# Minibinder substitutions against a Shewanella lipoprotein

The target is the Shewanella protein annotated "prokaryotic membrane lipoprotein lipid attachment site", or possibly one domain of it.

Target sequence: MMNINNFLSFTVLIATITACSPQTPEWVLYGNINGLNRQEWSGATNEQQLGTAAYWLLSFERKGWLDDPRLIKNDNFKPTAATLRNCINDYLSFSDEETNAIVDKCVQINRWSHLSK

Starting binder: SKEEFVKELKKFIKEFSEKNGDDYPIDSESDDPIDLAPILMKMGKKNPEKKEIFSEYLDELFYYIFEDN

Co-folded model of the target and the binder:
């Protein structure tokens, strides 16, 4: 007959399950998975902008719109997201368009996609 | 047309660079008009009083780029 003390390994099992969960890098978690509109982006911190840029790149990869999926792998991910963030900020200074249109243009400027429309 | 616009844009960049003594190298043999976009953005950042001109060129450039897709 098992008792409560024999099920303390249940806590270890839970910790094991948590350790096996998909690992979103911590810096991405500061972002908004749904993106930020122009007003929200302008009020966001650098870390929020960077994480949001990362989520946009992940969305492009999920849709098959990144020509080279290695752009968001390993040590490439943060620099690619930083490049996107910088391009968005630069483009915002010239345009009244919303961020969703600017992201598409920035992806083209950096030649990350030839199929996005 | 896209071809006429790209020709006009390359001419504008060359003339603007010469007038201002800046070096915005266009590879005159560049085959892809998207390469003009980072040049326009750099010019606009350096010349914020004229940013509307660069914005308009960027908008028209992307109109043609997305039209061809």
């Amino acid at each position: 007959m098992m008792n409560i003390n024999n099920f303390l390994s249940f806590t270890v099992l839970i910790a094991t399950i948590t350790a096996c969960s998909p690992q979103t890098p911590e810096w991405v978690l500061y972002g908004n998975i749904n993106g930020l509109n122009r007003q929200e982006w302008s009020g966001a911190t650098n870390e929020q902008q960077l994480g949001t840029a990362a989520y946009w790149l992940l969305s492009f990869e999920r849709k098959g719109w990144l020509d080279d999926p290695r752009l968001i792998k390993n040590d490439n991910f943060k620099p690619t997201a930083a490049t996107l963030r910088n391009c968005i900020n630069d483009y915002l200074s010239f345009s009244d368009e919303e961020t969703n249109a600017i992201v598409d243009k920035c992806v083209q400027i950096n030649r990350w996609s030839h199929l996005s429309k | 047309s896209k071809e006429e616009f790209v020709k006009e844009l390359k001419k504008f960049i060359k003339e603007f660079s010469e007038k201002n003594g800046d070096d915005y190298p266009i590879d005159s043999e560049s085959d892809d008009p998207i390469d003009l976009a980072p040049i326009l953005m750099k010019m606009g950042k350096k010349n914020p009083e004229k940013k509307e001109i660069f914005s308009e060129y960027l908008d028209e450039l992307f109109y043609y780029i997305f039209e061809d897709n």

All structures and changes in binding here are computed from predicted interfaces, not measured.

## Around the target's Phe94

The first step, p.Leu58Gln, is likely an improvement. In the binder's helix 3, Leu58 only grazes target Tyr91, whereas Gln58 rests against target Phe94, as binder Phe54 now does too. A hydrogen bond from binder Ser55 to the target backbone gives way to one from Lys51. Glutamine's longer reach may suit this aromatic patch, and it is carried forward.

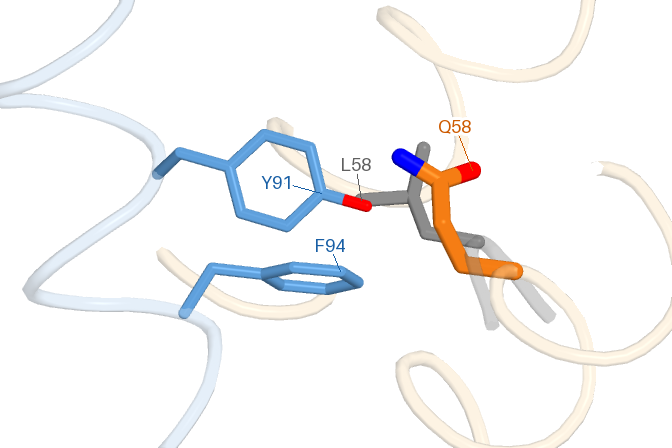
The p.Leu58Gln site beside target Tyr91 and Phe94, with the old side chain gray, the new one orange and target residues blue. Throughout, dashed lines are the polar contacts of just the one model drawn; only those that persist from model to model count as bonds in the text.

Together, p.Ile34Leu, p.Gly44Val, p.Lys51Arg and p.Phe54Tyr sharply lower predicted affinity relative to the best design so far. Binder Ile34 normally lies against target Gln108 and Ile109, and the other three sit by target Phe94. The variant cannot be placed reliably, so its contacts offer no explanation, and it is dropped.

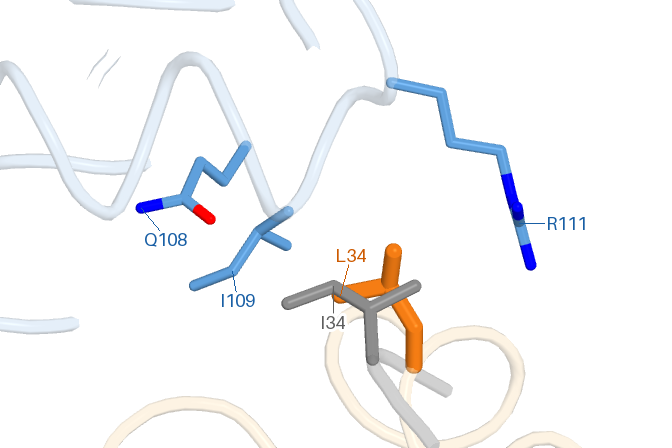
The p.Ile34Leu site with target Gln108, Ile109 and Arg111.

With p.Gln58Met and p.Asn69Gln, the binder is predicted to hold the target more firmly. Met58 reaches target Tyr91 as well as Phe94, plausibly because a flexible, nonpolar chain fits well against aromatic rings. At the binder's C-terminus, Gln69 trades contact with target Leu115 and Lys117 for a hydrogen bond to target Gln108. Either substitution could be responsible, and both are kept.

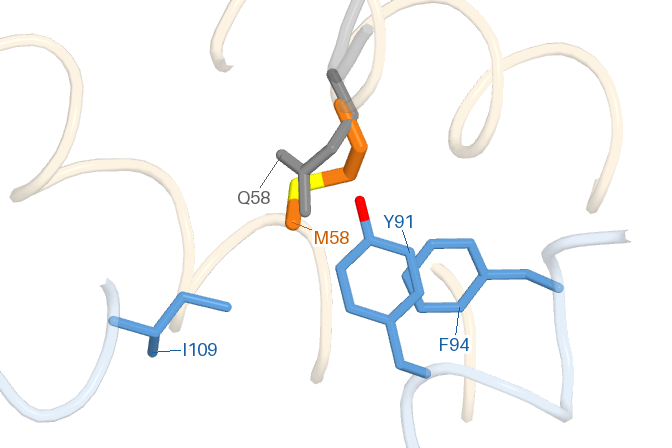
The p.Gln58Met site with target Tyr91, Phe94 and Ile109.

## Where helices 2 and 3 meet the target

Modelled binding after p.Met41Arg, p.Lys51Met, p.Ser55Pro and p.Phe66His deteriorates greatly. In the best design so far, Met41 of helix 2 nestles among target Cys87, Asp90, Tyr91, Phe94 and Ile109. Binder Lys51 and Ser55 touch target Phe94, and Phe66 touches target Lys105 and Gln108. No dependable complex emerges for the variant, which is set aside. A charge in a largely nonpolar site and a proline inside helix 3 are both plausible causes.

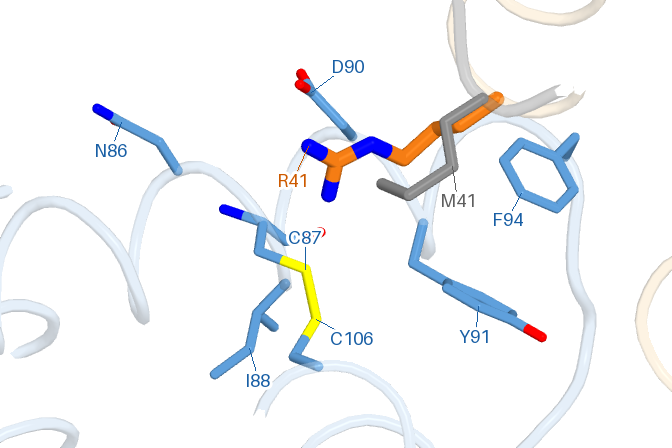
The p.Met41Arg variant laid onto the earlier design's pose, near target Cys87, Asp90, Tyr91 and Phe94.

If you make p.Met41Tyr alone, predicted binding goes down steeply. Tyr41 gains a hydrogen bond to target Asp90 but loses target Tyr91, while binder Ile34 and Ala37 both come away from target Ile109. The rigid ring may be too bulky here, propping helix 2 off the surface. Methionine stays.

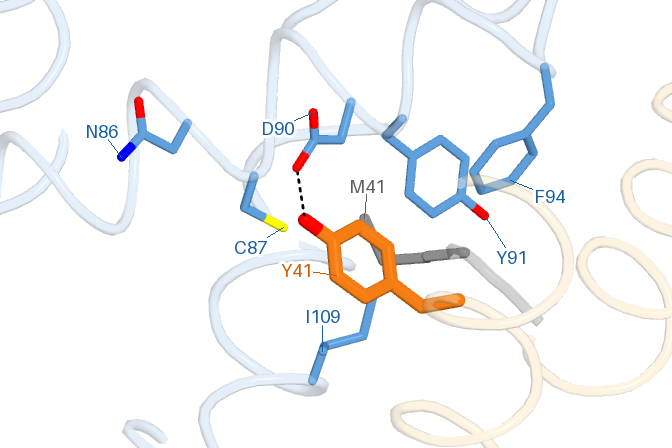
The p.Met41Tyr site with target Cys87, Asp90, Tyr91, Phe94 and Ile109.

The pairing of p.Ile34Thr and p.Phe62Leu is likely a major setback. At position 34 in helix 2, threonine keeps target Arg111 but gives up Gln108 and Ile109. In helix 3, Leu62 keeps target Lys105 and Ile109 and swaps Gln108 for Tyr91, while binder Phe66 loses Lys105. Two smaller side chains may leave this region underfilled. Neither is kept.

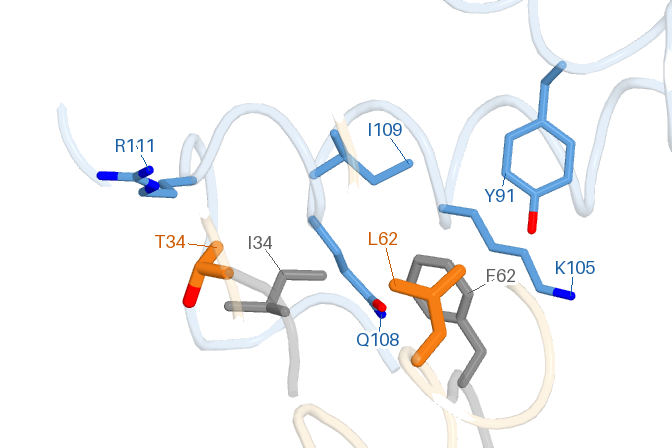
The p.Phe62Leu and p.Ile34Thr sites with target Tyr91, Lys105, Gln108, Ile109 and Arg111.

Here is what p.Met41Val does to this binder: it raises predicted affinity. Val41 retains target Asp90, Tyr91 and Phe94 but falls short of Cys87 and Ile109, so added contact does not explain the gain. Taken with the tyrosine result, this suggests a tight space where a compact nonpolar residue lets the helix sit comfortably. Val41 joins the best design so far.

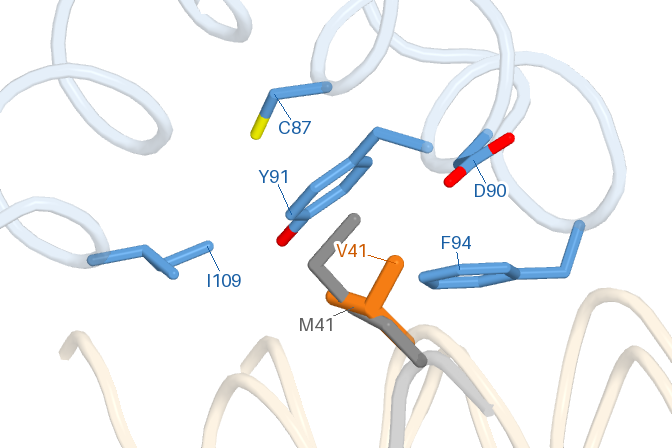
The p.Met41Val site with target Cys87, Asp90, Tyr91, Phe94 and Ile109.

With p.Asp32Pro, p.Phe54Lys, p.Met58Gln and p.Phe62Tyr, the binder is expected to hold the target far less firmly. Binder Asp32 and Phe54 only brush the target beforehand, but Met58 covers target Tyr91 and Phe94, and Phe62 covers Lys105, Gln108 and Ile109. Making both more polar may be costly, though the variant's position is too uncertain to show this. The set is discarded.

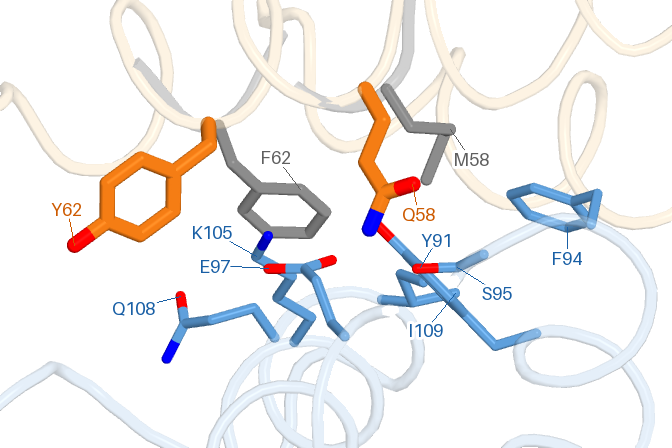
The variant with p.Phe62Tyr and p.Met58Gln laid onto the earlier design's pose, near target Tyr91, Phe94, Lys105, Gln108 and Ile109.

Computed binding after p.Ile34Met, p.Ala37Phe, p.Pro38Ser and p.Phe54Leu deteriorates markedly. The first three positions all meet target Ile109 beforehand. Met34 keeps only that contact, Ser38 loses it, and Phe37 extends to target Cys87 and Tyr91, while Leu54 settles on target Phe94. The binder shifts, losing the salt bridge between its Asp35 and target Arg111. A large ring replacing alanine could force that movement, but it is not tested alone. None is retained.

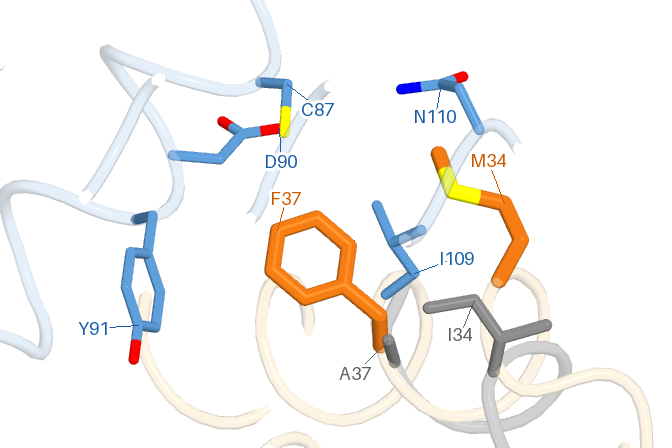
The p.Ile34Met and p.Ala37Phe sites, with the old binder laid onto the new pose, near target Cys87, Tyr91 and Ile109.

## Around the target's Lys105 and Gln108

If you make p.Glu15Lys and p.Phe66Arg, predicted binding stays put. Position 15, in the binder's helix 1, makes no lasting contact with either side chain. Near the end of helix 3, Arg66 exchanges phenylalanine's contact with target Lys105 for a salt bridge to target Asp104. The two interactions may be of similar worth, and the best design so far stands.

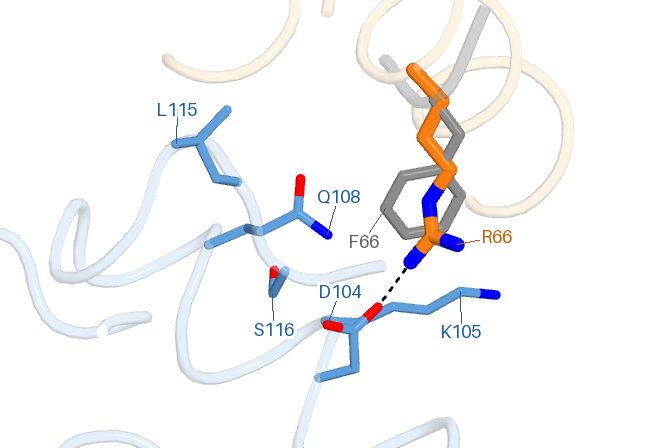
The p.Phe66Arg site with target Asp104, Lys105 and Gln108.

On its own, p.Phe66Arg is likely a wash. This time Arg66 only skims target Lys117, so the salt bridge to Asp104 is not a consistent feature. Losing the ring's contact with target Lys105 appears to cost little, but the substitution is not adopted.

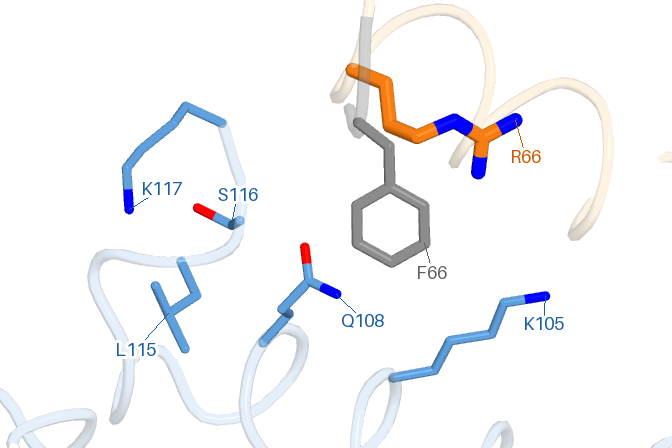
The p.Phe66Arg site with target Lys105, Gln108 and Lys117.

Combined, p.Ala37Gly and p.Phe62Gln lower modelled affinity a great deal. Gly37 scarcely reaches target Ile109, and Gln62 loses that residue while keeping Lys105 and hydrogen bonding to Gln108. Binder Met58 picks up Ile109 and Asp59 forms a salt bridge with target Lys105, yet these gains apparently cannot replace the lost nonpolar cover. Glycine may also loosen helix 2. Both substitutions are dropped.

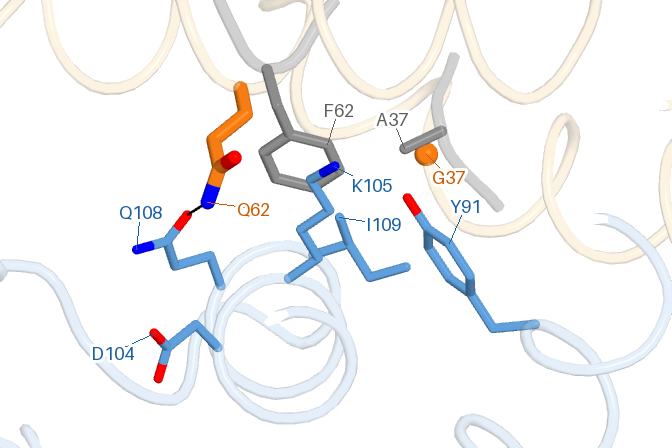
The p.Phe62Gln and p.Ala37Gly sites with target Lys105, Gln108 and Ile109.

With p.Ile34Asn, the binder is predicted to hold the target about as firmly. Asn34 leaves target Ile109, stays against Arg111 and hydrogen bonds to the backbone of Gln108. Binder Asp59 gains a salt bridge to target Lys105, and Ile65 meets Gln108. These contacts may offset the lost packing, so position 34 need not be nonpolar. Ile34 nevertheless remains.

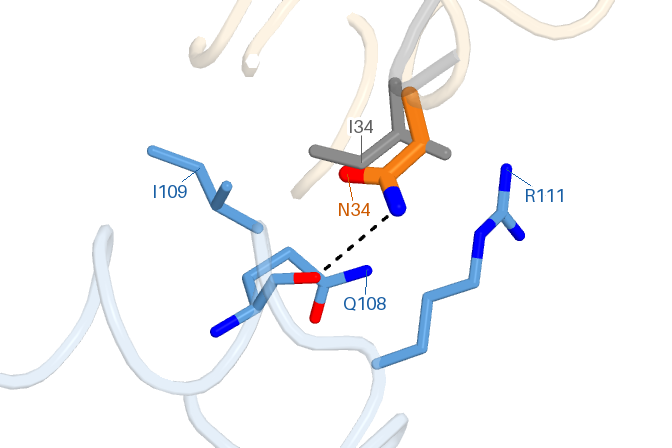
The p.Ile34Asn site with target Gln108, Ile109 and Arg111.

Predicted binding after p.Phe66Trp remains comparable. The larger ring keeps target Lys105 and adds Ser116. As with arginine, the change matters little, suggesting that position 66 lies on a tolerant rim of the interface. Phenylalanine is retained.

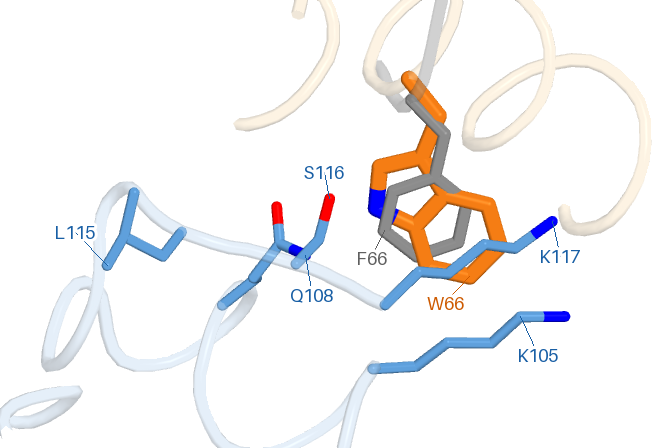
The p.Phe66Trp site with target Lys105, Gln108 and Ser116.

## The edges of the interface

If you make p.Asp32Lys, p.Lys51Met, p.Phe54Tyr and p.Gln69Arg, expected binding goes down sharply. Met51 and Tyr54 both lie against target Phe94. Arg69, replacing a lightly engaged glutamine, hydrogen bonds to target Gln108 and the backbone of Ser113 and His114. However, Lys32 in the loop before helix 2 loses aspartate's faint contact with target Arg111, possibly through charge repulsion, and binder Ile34 and Ala37 lose target Ile109. Gains at the rim seem not to cover those losses, and the set is dropped.

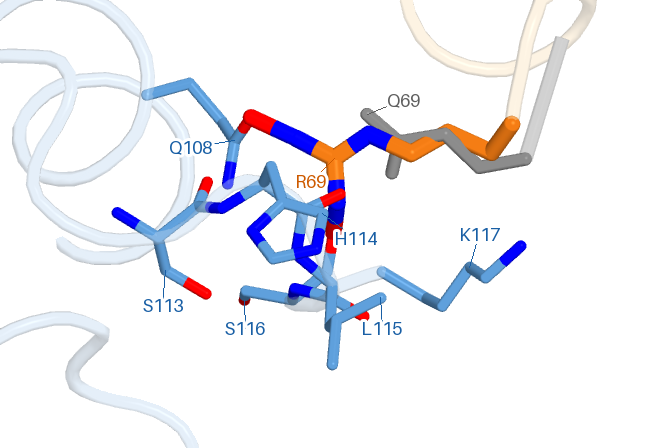
The p.Gln69Arg site with target Gln108, Ser113 and His114.

The combination of p.Asp32Trp and p.Ala37Gly is likely a large setback. Trp32 finds no stable partner and removes a negative charge near target Arg111. Gly37 again hardly meets target Ile109, and binder Phe66 loses target Lys105. Both glycine variants fare poorly, which hints that alanine's methyl group matters, though each carries another substitution. Asp32 and Ala37 stay.

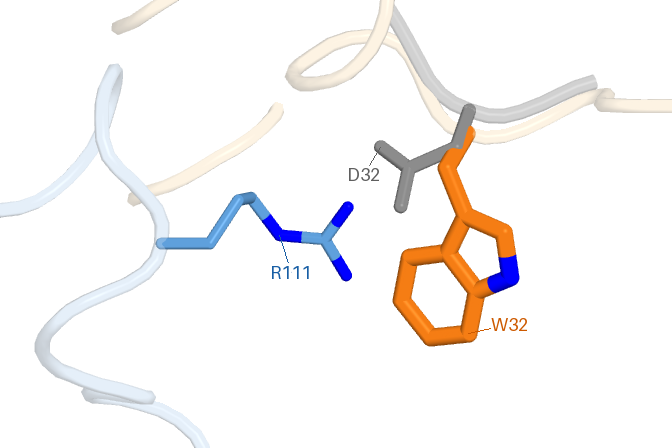
The p.Asp32Trp site beside target Arg111.

Here is what p.Lys2Glu, p.Pro38Lys, p.Lys45Gly and p.Ser55Lys do to this binder: they raise predicted affinity. Position 2 stays clear of the target. Lys38 takes over proline's contact with target Ile109, and Lys55 rests on target Phe94, which serine only brushed. Gly45 gives up a salt bridge to target Asp90, while the backbone of binder Gly44 gains a hydrogen bond to target Ser93. Binder Val41 now reaches target Ile109 and Phe62 reaches Tyr91, though Ile34 loses Gln108. Helix 2 may be settling closer, but no single substitution can be credited. All are carried forward.

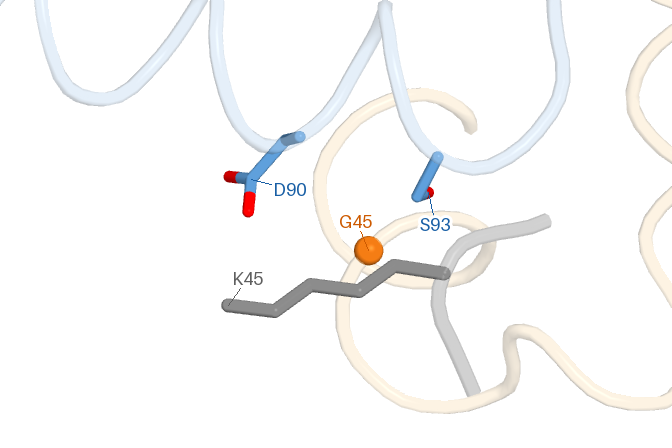
The p.Lys45Gly site with target Asp90 and Ser93.

## The resulting complex

The best design overall carries p.Lys2Glu, p.Pro38Lys, p.Met41Val, p.Lys45Gly, p.Ser55Lys, p.Leu58Met and p.Asn69Gln. It is predicted to bind far better than the starting binder, and its interface is modelled with confidence.

Final binder: SEEEFVKELKKFIKEFSEKNGDDYPIDSESDDPIDLAKILVKMGGKNPEKKEIFKEYMDELFYYIFEDQ

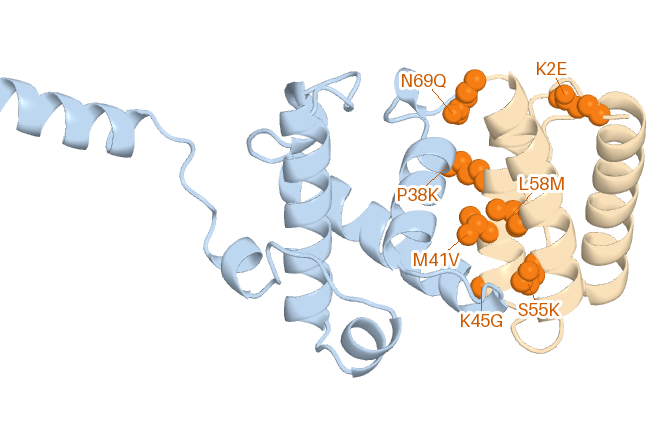
The whole final complex, with the target pale blue, the binder pale orange and side chains that differ from the start as orange spheres.

## What this target wants

The predictions favor close nonpolar cover of target Tyr91, Phe94 and Ile109 by the binder's helices 2 and 3. At binder position 41 they prefer compact valine to methionine, and methionine to tyrosine. At 58, flexible methionine spans both target rings. Ala37 and Phe62 meet target Ile109 and appear worth preserving, although their replacements are only tested alongside other substitutions. Binder Lys38 also rests on Ile109, and Lys51, Phe54 and Lys55 surround Phe94, with the lysines presumably contributing their hydrocarbon stems.

At the edges, the favored design has acidic residues at binder positions 32 and 35 paired with target Arg111, Gly44 bonding through its backbone to target Ser93, and Gln69 bonding to target Gln108. Position 34 accepts isoleucine or asparagine, and position 66 accepts phenylalanine, tryptophan or arginine. The salt bridge to target Asp90 appears dispensable.

The predictions argue against a bulky ring at 41 and, less directly, against enlarging or removing the side chain at 37, making 62 smaller or more polar, and losing the acid at 32. Above all, they disfavor gaining hydrogen bonds at the price of pulling helix 2 as a whole away from target Ile109.